# Nanobody mutations against heat shock protein HslJ

The target was heat shock protein HslJ from Rhizobiaceae.

Target sequence: MKFFTAACAGVFLASAVSAADVPSALQGRWLAESIDGGGVIDRLQTTLEVSAEGGFFGNGGCNRYRGQLKFADKGVAFGPAAATRMACPPATMDQEMKFFRALGEVADFAYDAATRKLTLSDKAGKPLVVLARMDEPAQITITVPGAQSVERNQVAYRCGEETVIADYINAGAVSLVTLTRGDTFTVAANVLAASGAKYAGDALVWWVKGDDATLFDLTKGENDPGLTCAPDA

Starting nanobody, numbered sequentially along the chain: QVQLQESGGGLVQAGGSLRLSCAASAAIFNTYAMGWYRQAPGKERAAAAAALDLVFGNAADSVKGRFTISRDNAKNTVYLQMNSLKPEDTAVYYCAAYDIFRDRVDYWGQGTQVTVSS

Structure prediction before any mutation:
Amino acid sequence: MKFFTAACAGVFLASAVSAADVPSALQGRWLAESIDGGGVIDRLQTTLEVSAEGGFFGNGGCNRYRGQLKFADKGVAFGPAAATRMACPPATMDQEMKFFRALGEVADFAYDAATRKLTLSDKAGKPLVVLARMDEPAQITITVPGAQSVERNQVAYRCGEETVIADYINAGAVSLVTLTRGDTFTVAANVLAASGAKYAGDALVWWVKGDDATLFDLTKGENDPGLTCAPDA
Amino acid sequence: QVQLQESGGGLVQAGGSLRLSCAASAAIFNTYAMGWYRQAPGKERAAAAAALDLVFGNAADSVKGRFTISRDNAKNTVYLQMNSLKPEDTAVYYCAAYDIFRDRVDYWGQGTQVTVSS
């Protein structure tokens, strides 16, 4: 059971969300597109998540942050927020500081369902932050009957010029590997082999013998010798 | 074993000042929100932080304006500057590493005693 509580850090006073619920239009995960009317740095994600319990958290650009919403008669405010204090490049730190200052000034919000954009505004109605709704990654949960534990072991491999991250997952009789190759993610299941450990998934075969592995791409035909991969460290 | 190490506590007269230090490992210092909590004699450790490294908003009212948290990134150290001390500030002061994601304190220091005499 996860406990989401504003009271765990005392500066985050548990402002009991009054009998009024957190507006559903504010809830979810959001990616900033504009801060104080200016753009955001390309590929620098500034994020906000708002829970049904009234907590807010995310990444300001460099540092993670968290606090609790407060409600006023006609609007919403972001209560005191704590954050980590890692150092990042000056432009990253500037975007983060602007975002945190903007959050501290929020008095109201509006969600446009057609564009799926959330605008956070000050008391005067001036837009402070414009955000787009983020999609959540898909998750799959498998319960393995009879297994007492799940064991995971991750190995980075060098396969020619490519890096492959293999995450070996074992639970009772179930044996899987996930292969991360740049933009692609493949799940392969252990299958019968005369020697070593062979995994098959999608059009890939991952065959481990000793410390090394061979990556076969079945779309290249059965005579393809595959890529030889060795542990990177 | 010891993830957070406080120092700087002691006896001080009312109206005086004291600075506490907390050295942390680099991993904790960079991934947690650092803060200070206190436990008055005969009481449980206060749920409200005496100081927390806030990016906006205000600290607890009882210490407002008197306690300031600061940091030295080169030494992975946070400081608590306590000014205008009052006898009710007498407590064991704990450095804490607050996990932003889990919304809980994951690491506590051993504590340092601060005693403010009238």

All structures and all effects on binding described here were computed, and none was measured in an experiment.

## Trial 1: I100V

The I100V variant was predicted to be a better binder than the starting design. In the binder's CDR3, I100 had packed against target strand residues R64, Y65, R66, A82 and A83 and made a backbone hydrogen bond to R66. V100 kept all of this except the contact with A82.

Valine is branched and hydrophobic like isoleucine, but one carbon shorter. It may have fitted more easily against the strands, although the contacts alone did not explain the gain. I100V was carried forward, and this variant became the reference, the best design so far.

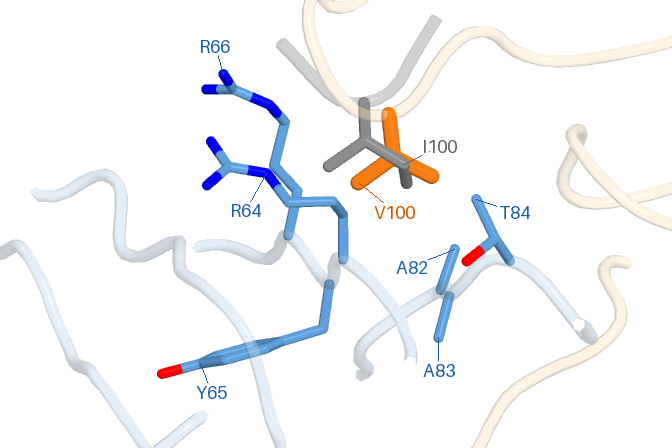
Close-up of I100V with target residues R64, Y65, R66, A82, A83 and T84, showing the old side chain in gray, the new one in orange and the target in blue. Each close-up shows one of several predicted models, with close polar atoms joined by dashes; the text goes by what most predictions agree on, which may be fewer bonds.

## Trial 2: Y32Q, L54G, F56E and Y98R

In predicted binding, this variant roughly paralleled the reference, but it adopted a different pose. The binder's F56, in CDR2, had sat in a hydrophobic patch formed by target F56, F78, A81, F100, L103 and G104, with a backbone hydrogen bond to A81. Binder L54 had packed on target P80 and A81 and hydrogen-bonded to R85. Neither E56 nor G54 held a steady contact. Binder Q32 packed on target P80, whereas Y32 had only grazed A83, T84 and R85, and binder R98 brushed A81 where Y98 had packed on A82.

Because the binder sat differently, the tie said little about what F56 and L54 were worth in the original pose. The reference was kept.

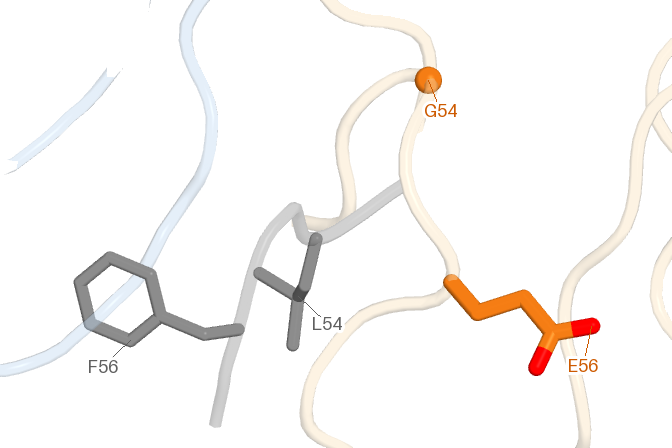
Close-up of F56E and L54G, with the old binder laid onto the new pose and no target residue near enough to be drawn.

## Trial 3: L52F and V100S

Binding-wise, this variant was predicted to be severely impaired, and it could not be placed on the target with confidence. In the reference, binder L52 in CDR2 had packed on target A82, and binder V100 on R64, Y65, R66 and A83. Phenylalanine may have been too bulky at the first site, or serine too small and polar at the second. The two effects could not be separated, and both mutations were dropped.

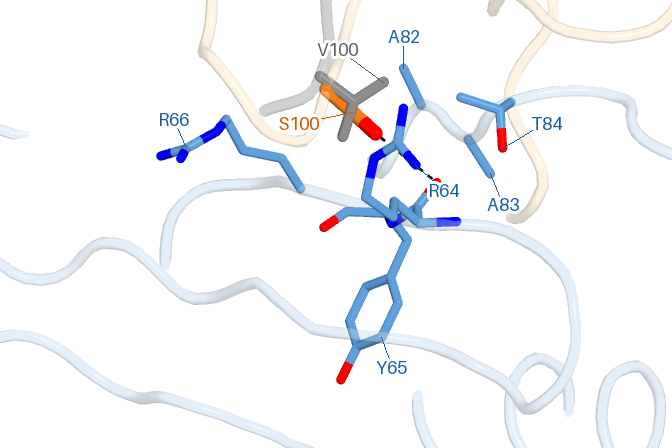
Close-up of V100S with target residues R64, Y65, R66, A82, A83 and T84.

## Trial 4: L54I, F56Y, N58I and F101H

This variant was predicted to be a far worse binder than the reference. The binder's Y56 stayed in the hydrophobic patch and gained a hydrogen bond to the backbone of target G79, but lost the packing on target F56 and the backbone bond with A81. Binder I54 kept only P80, giving up A81 and the bond to R85. Binder I58 grazed P80 as N58 had, while H101 retained the contacts of F101 with target R64 and R66 and added a hydrogen bond to R64.

The pose shifted, bringing binder A33 onto target A83 and breaking the backbone bond between binder N30 and target M86. The new interactions apparently did not make up for the lost backbone bonds. None of the mutations was retained.

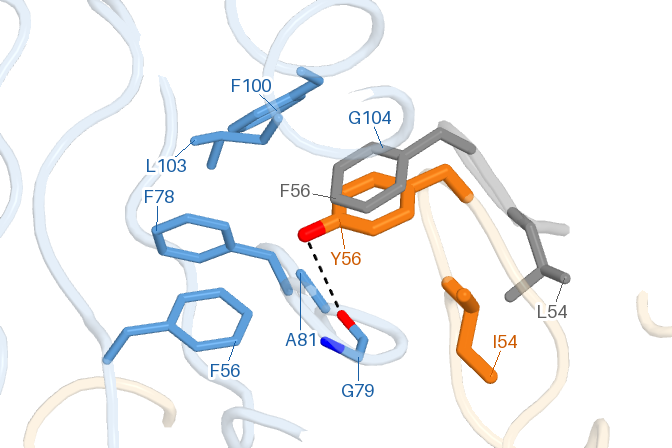
Close-up of F56Y and L54I with target residues F56, F78, G79, A81, F100, L103 and G104.

## Trial 5: D53E and D103P

The modelled binding of this variant underperformed the reference. Binder E53 in CDR2 preserved the salt bridge that D53 had made with target R85 and also packed against that residue. In CDR3, P103 packed on target R66 as D103 had.

The losses lay elsewhere. As the pose shifted, binder N30 lost its backbone bond with target M86, L52 came off A82, and L54 lost its bond to R85. The longer glutamate or the rigid proline may have displaced the loops. The reference stood.

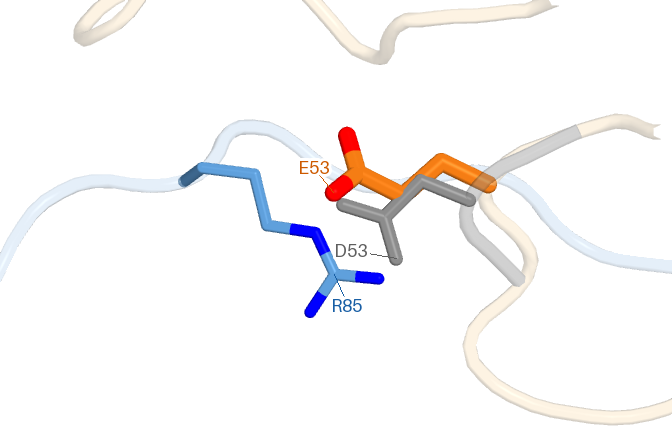
Close-up of D53E with target R85, the old binder laid onto the new pose.

## Trial 6: V55E and D103E

Binding-wise, this variant was computed to be greatly impaired. Both glutamates formed salt bridges, binder E55 with target R85 and binder E103 with target R66, and binder D53 gained a backbone bond to R85. However, E55 lost the packing on target A81 that V55 had made, though it kept the backbone bond there and the contacts with A83 and F100. Binder L54 and F101 lost their backbone bonds to R85 and R66, respectively, and V100 came off R64.

Position 55 faced largely nonpolar surface, where the cost of stripping water from a carboxylate may have outweighed the ion pair. Neither mutation was tested alone, and both were discarded.

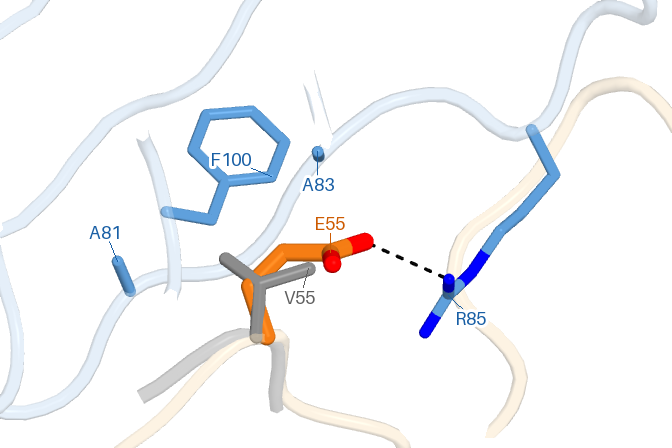
Close-up of V55E with target residues A81, A83, R85 and F100, the old binder laid onto the new pose.

## Trial 7: N30R and Y32N

This variant was predicted to be a better binder than the reference. Both mutations lay in CDR1, beside the target's T84–M86 loop. Binder R30 made the same backbone-to-backbone hydrogen bonds with target R85 and M86 as N30 had, which is reasonable for bonds that do not use the side chain. Binder N32 grazed A83 and R85, much like Y32, but no longer reached T84.

These nearly unchanged contacts did not account for the improvement. Both mutations were carried into the new reference.

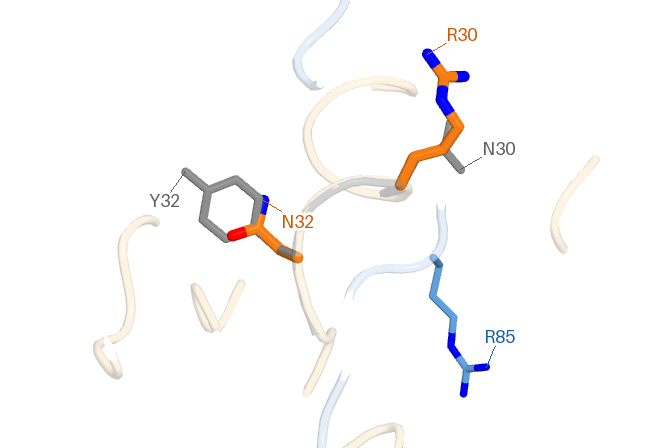
Close-up of N30R and Y32N with target R85, the old binder laid onto the new pose.

## Trial 8: R104E

The predicted binding of the R104E variant paralleled the reference. Binder R104 in CDR3 had made no steady contact, and E104 only brushed target V11. Reversing the charge probably mattered little because the side chain lay outside the main interface. The mutation was not adopted in this trial.

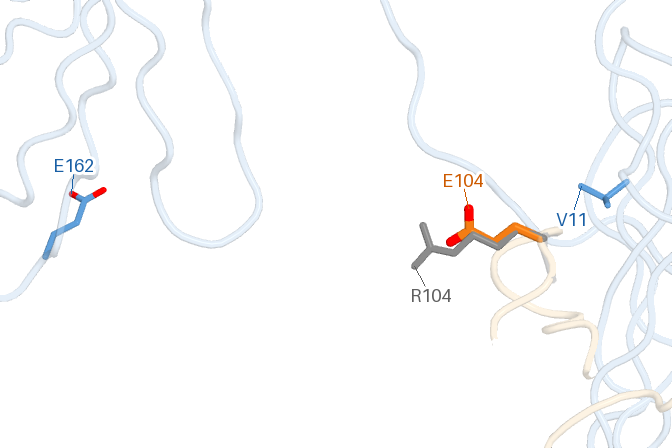
Close-up of R104E with target residues V11 and E162.

## Trial 9: N32D, L52K, F56V and F101V

Binding-wise, this variant was predicted to be heavily impaired. The pose shifted, and none of the new residues held a steady contact. Binder F56 had covered the hydrophobic patch, F101 had engaged target R64 and R66, L52 had packed on A82, and N32 had lightly touched A83 and R85.

Valine offers much less surface than phenylalanine, and lysine is a poor partner for an alanine. Several anchors were probably weakened together, without an equally good alternative pose like that of trial 2. The reference was unchanged.

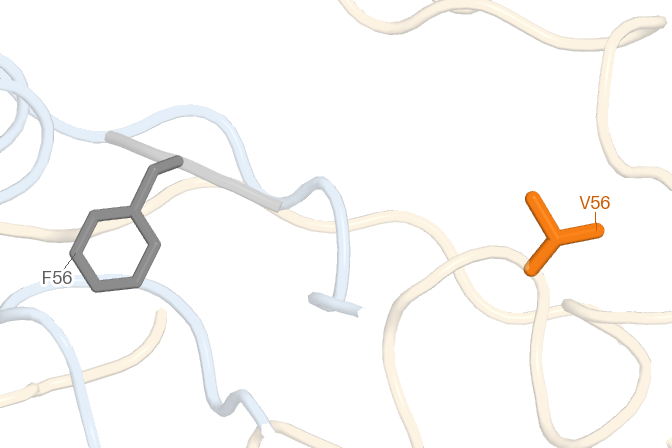
Close-up of F56V, with the old binder laid onto the new pose and no target residue close enough to be drawn.

## Trial 10: V105I

The V105I variant was predicted to be about as good a binder as the reference. Neither valine nor isoleucine at this CDR3 position made steady contact with the target, so the extra carbon presumably had nothing to pack against. V105 was kept.

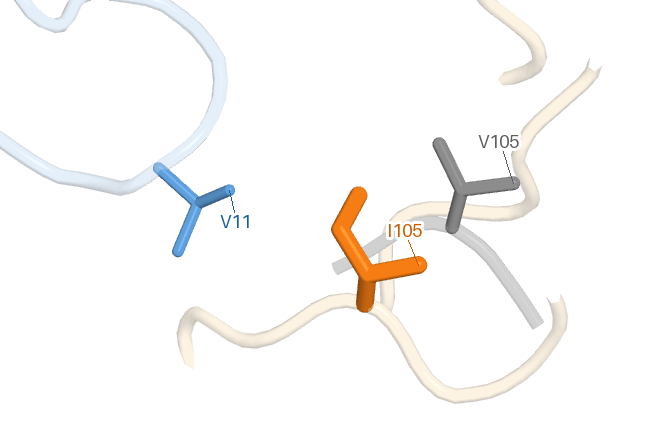
Close-up of V105I with target V11.

## Trial 11: A27Y, T31V, L52V and D53G

The computed binding of this variant fell far below the reference, and no reliable pose emerged. In CDR1, binder A27 had made no steady contact and T31 had only grazed target T84. The CDR2 residues had more to lose, since L52 had packed on target A82 and D53 had formed the salt bridge with R85. Removing that charge and shortening the leucine were plausible causes, though the large tyrosine could also have interfered. All were rejected.

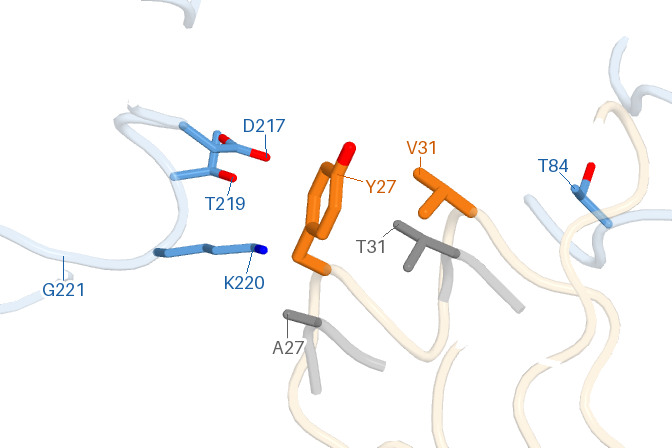
Close-up of A27Y and T31V with target residues T84, D217, T219, K220 and G221.

## Trial 12: N32T and A33E

Binding-wise, this variant was predicted to be severely impaired, and its position on the target was uncertain. Binder N32 had made only glancing contact with target A83 and R85, whereas binder A33 had packed on A82. A longer, charged glutamate is hard to accommodate where two alanines meet, so A33E was the likelier cause, although it was not isolated. Neither mutation was kept.

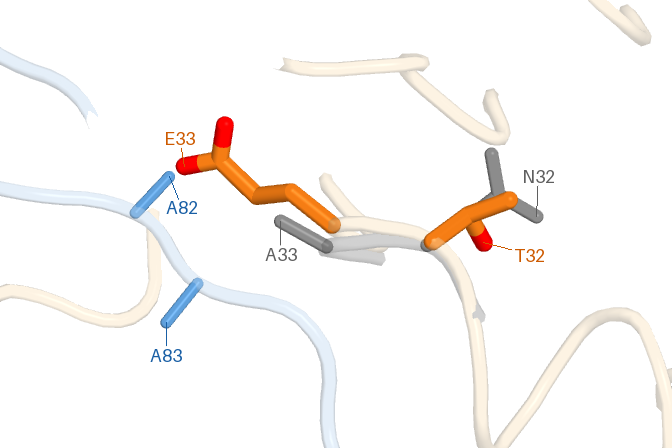
Close-up of A33E and N32T with target residues A82 and A83, the variant laid onto the earlier design's pose.

## Trial 13: T31N

The T31N variant was predicted to bind about as well as the reference. Binder T31 had grazed target T84, and in a shifted pose N31 grazed both T84 and M86. The new amide made no hydrogen bond to the target, which may explain why it brought no gain. The reference stayed in place.

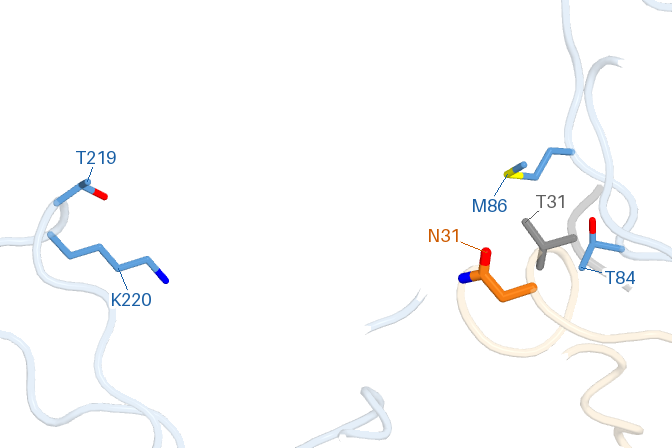
Close-up of T31N with target residues T84, M86, T219 and K220.

## Trial 14: T31N, F101D, R104E and D106G

In predicted binding, this variant outperformed the reference. Binder D101 kept the packing on target R64 and the backbone bond to R66 that F101 had made, and added a salt bridge with R64. This time binder N31 reached a separate target strand, packing on N153 and hydrogen-bonding to it and to the backbone of Q154. Binder positions 104 and 106 made no steady contact before or after.

T31N and R104E had each been neutral alone, which pointed to F101D, D106G or the combination. The salt bridge, added without loss of the existing contacts at 101, was an attractive explanation, as were the new bonds of N31, but neither was proven. All four mutations entered the new reference.

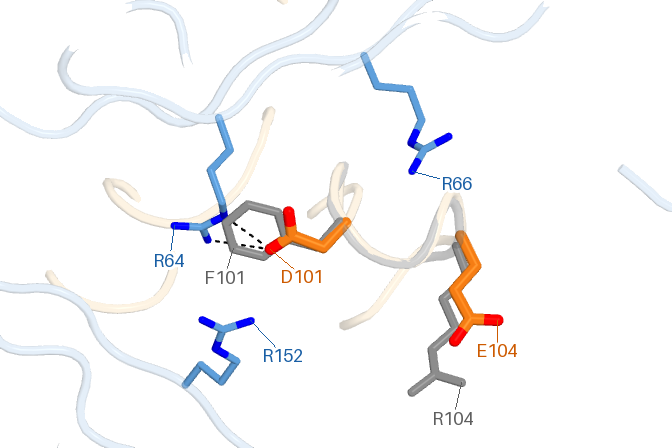
Close-up of F101D and R104E with target residues R64, R66 and R152, the old binder laid onto the new pose.

## Trial 15: L52F, L54V, V55N and Y107I

Binding-wise, this variant was computed to be greatly impaired. In a shifted pose, binder F52 packed on target P80 and A81 instead of A82. Binder V54 moved onto target F100, losing the packing of L54 on P80, A81 and A82 and its bond to R85. Binder N55 only brushed F100, without the backbone bond to A81 or the packing on A81 and A83 that V55 had provided. Binder A33 gained contact with target A83, and position 107 remained away from the interface.

CDR2 appeared to have slipped out of register with the target strand. The mutations were not carried forward.

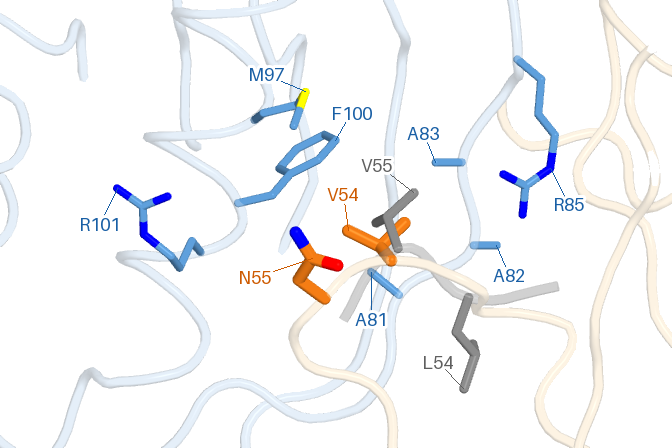
Close-up of L54V and V55N with target residues A81, A82, A83, R85, M97, F100 and R101.

## The best design and what the predictions favored

The best design came from trial 14 and carried N30R, T31N, Y32N, I100V, F101D, R104E and D106G. It was predicted to bind far better than the starting nanobody, with a confidently modelled interface.

Final sequence: QVQLQESGGGLVQAGGSLRLSCAASAAIFRNNAMGWYRQAPGKERAAAAAALDLVFGNAADSVKGRFTISRDNAKNTVYLQMNSLKPEDTAVYYCAAYDVDRDEVGYWGQGTQVTVSS

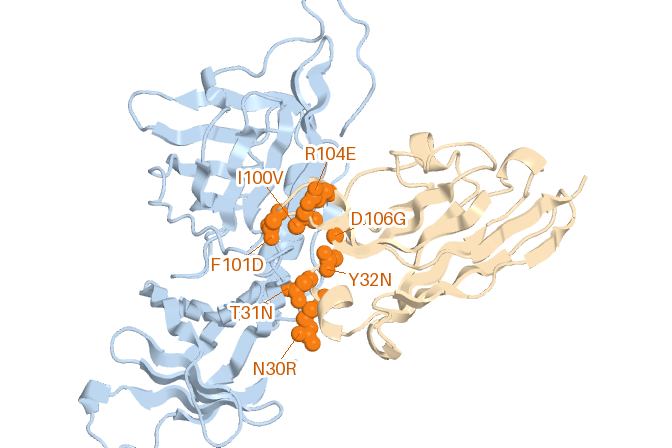
The whole final complex, with the target in pale blue, the binder in pale orange and the side chains that differ from the start as orange spheres.

The predictions favored leaving CDR2 intact. Binder L52 and L54 supplied aliphatic packing along target P80–A82, and D53 paired with R85. Binder V55 and F56 bonded to the backbone of target A81, with the F56 ring covering the hydrophobic patch that included target F78, F100 and L103. No variant that altered these residues improved predicted binding, although each carried several mutations.

In CDR3, the predictions favored valine over isoleucine at binder position 100, and supported aspartate at 101 facing target R64, with both backbones bonded to R66. Binder D103 packed on R66, while 104 and 105 tolerated the substitutions tried. In CDR1, the favored combination was R30 bonded to the backbone of target R85, N31 reaching N153 and Q154, N32 in place of tyrosine, and a small A33 against A82.

The predictions argued against bulky or charged side chains facing target A82, and against polar replacements for binder V55 and V100, though these changes were only tested in combinations. Above all, they disfavored trading away backbone hydrogen bonds along target A81–M86 and at R66, even for new salt bridges.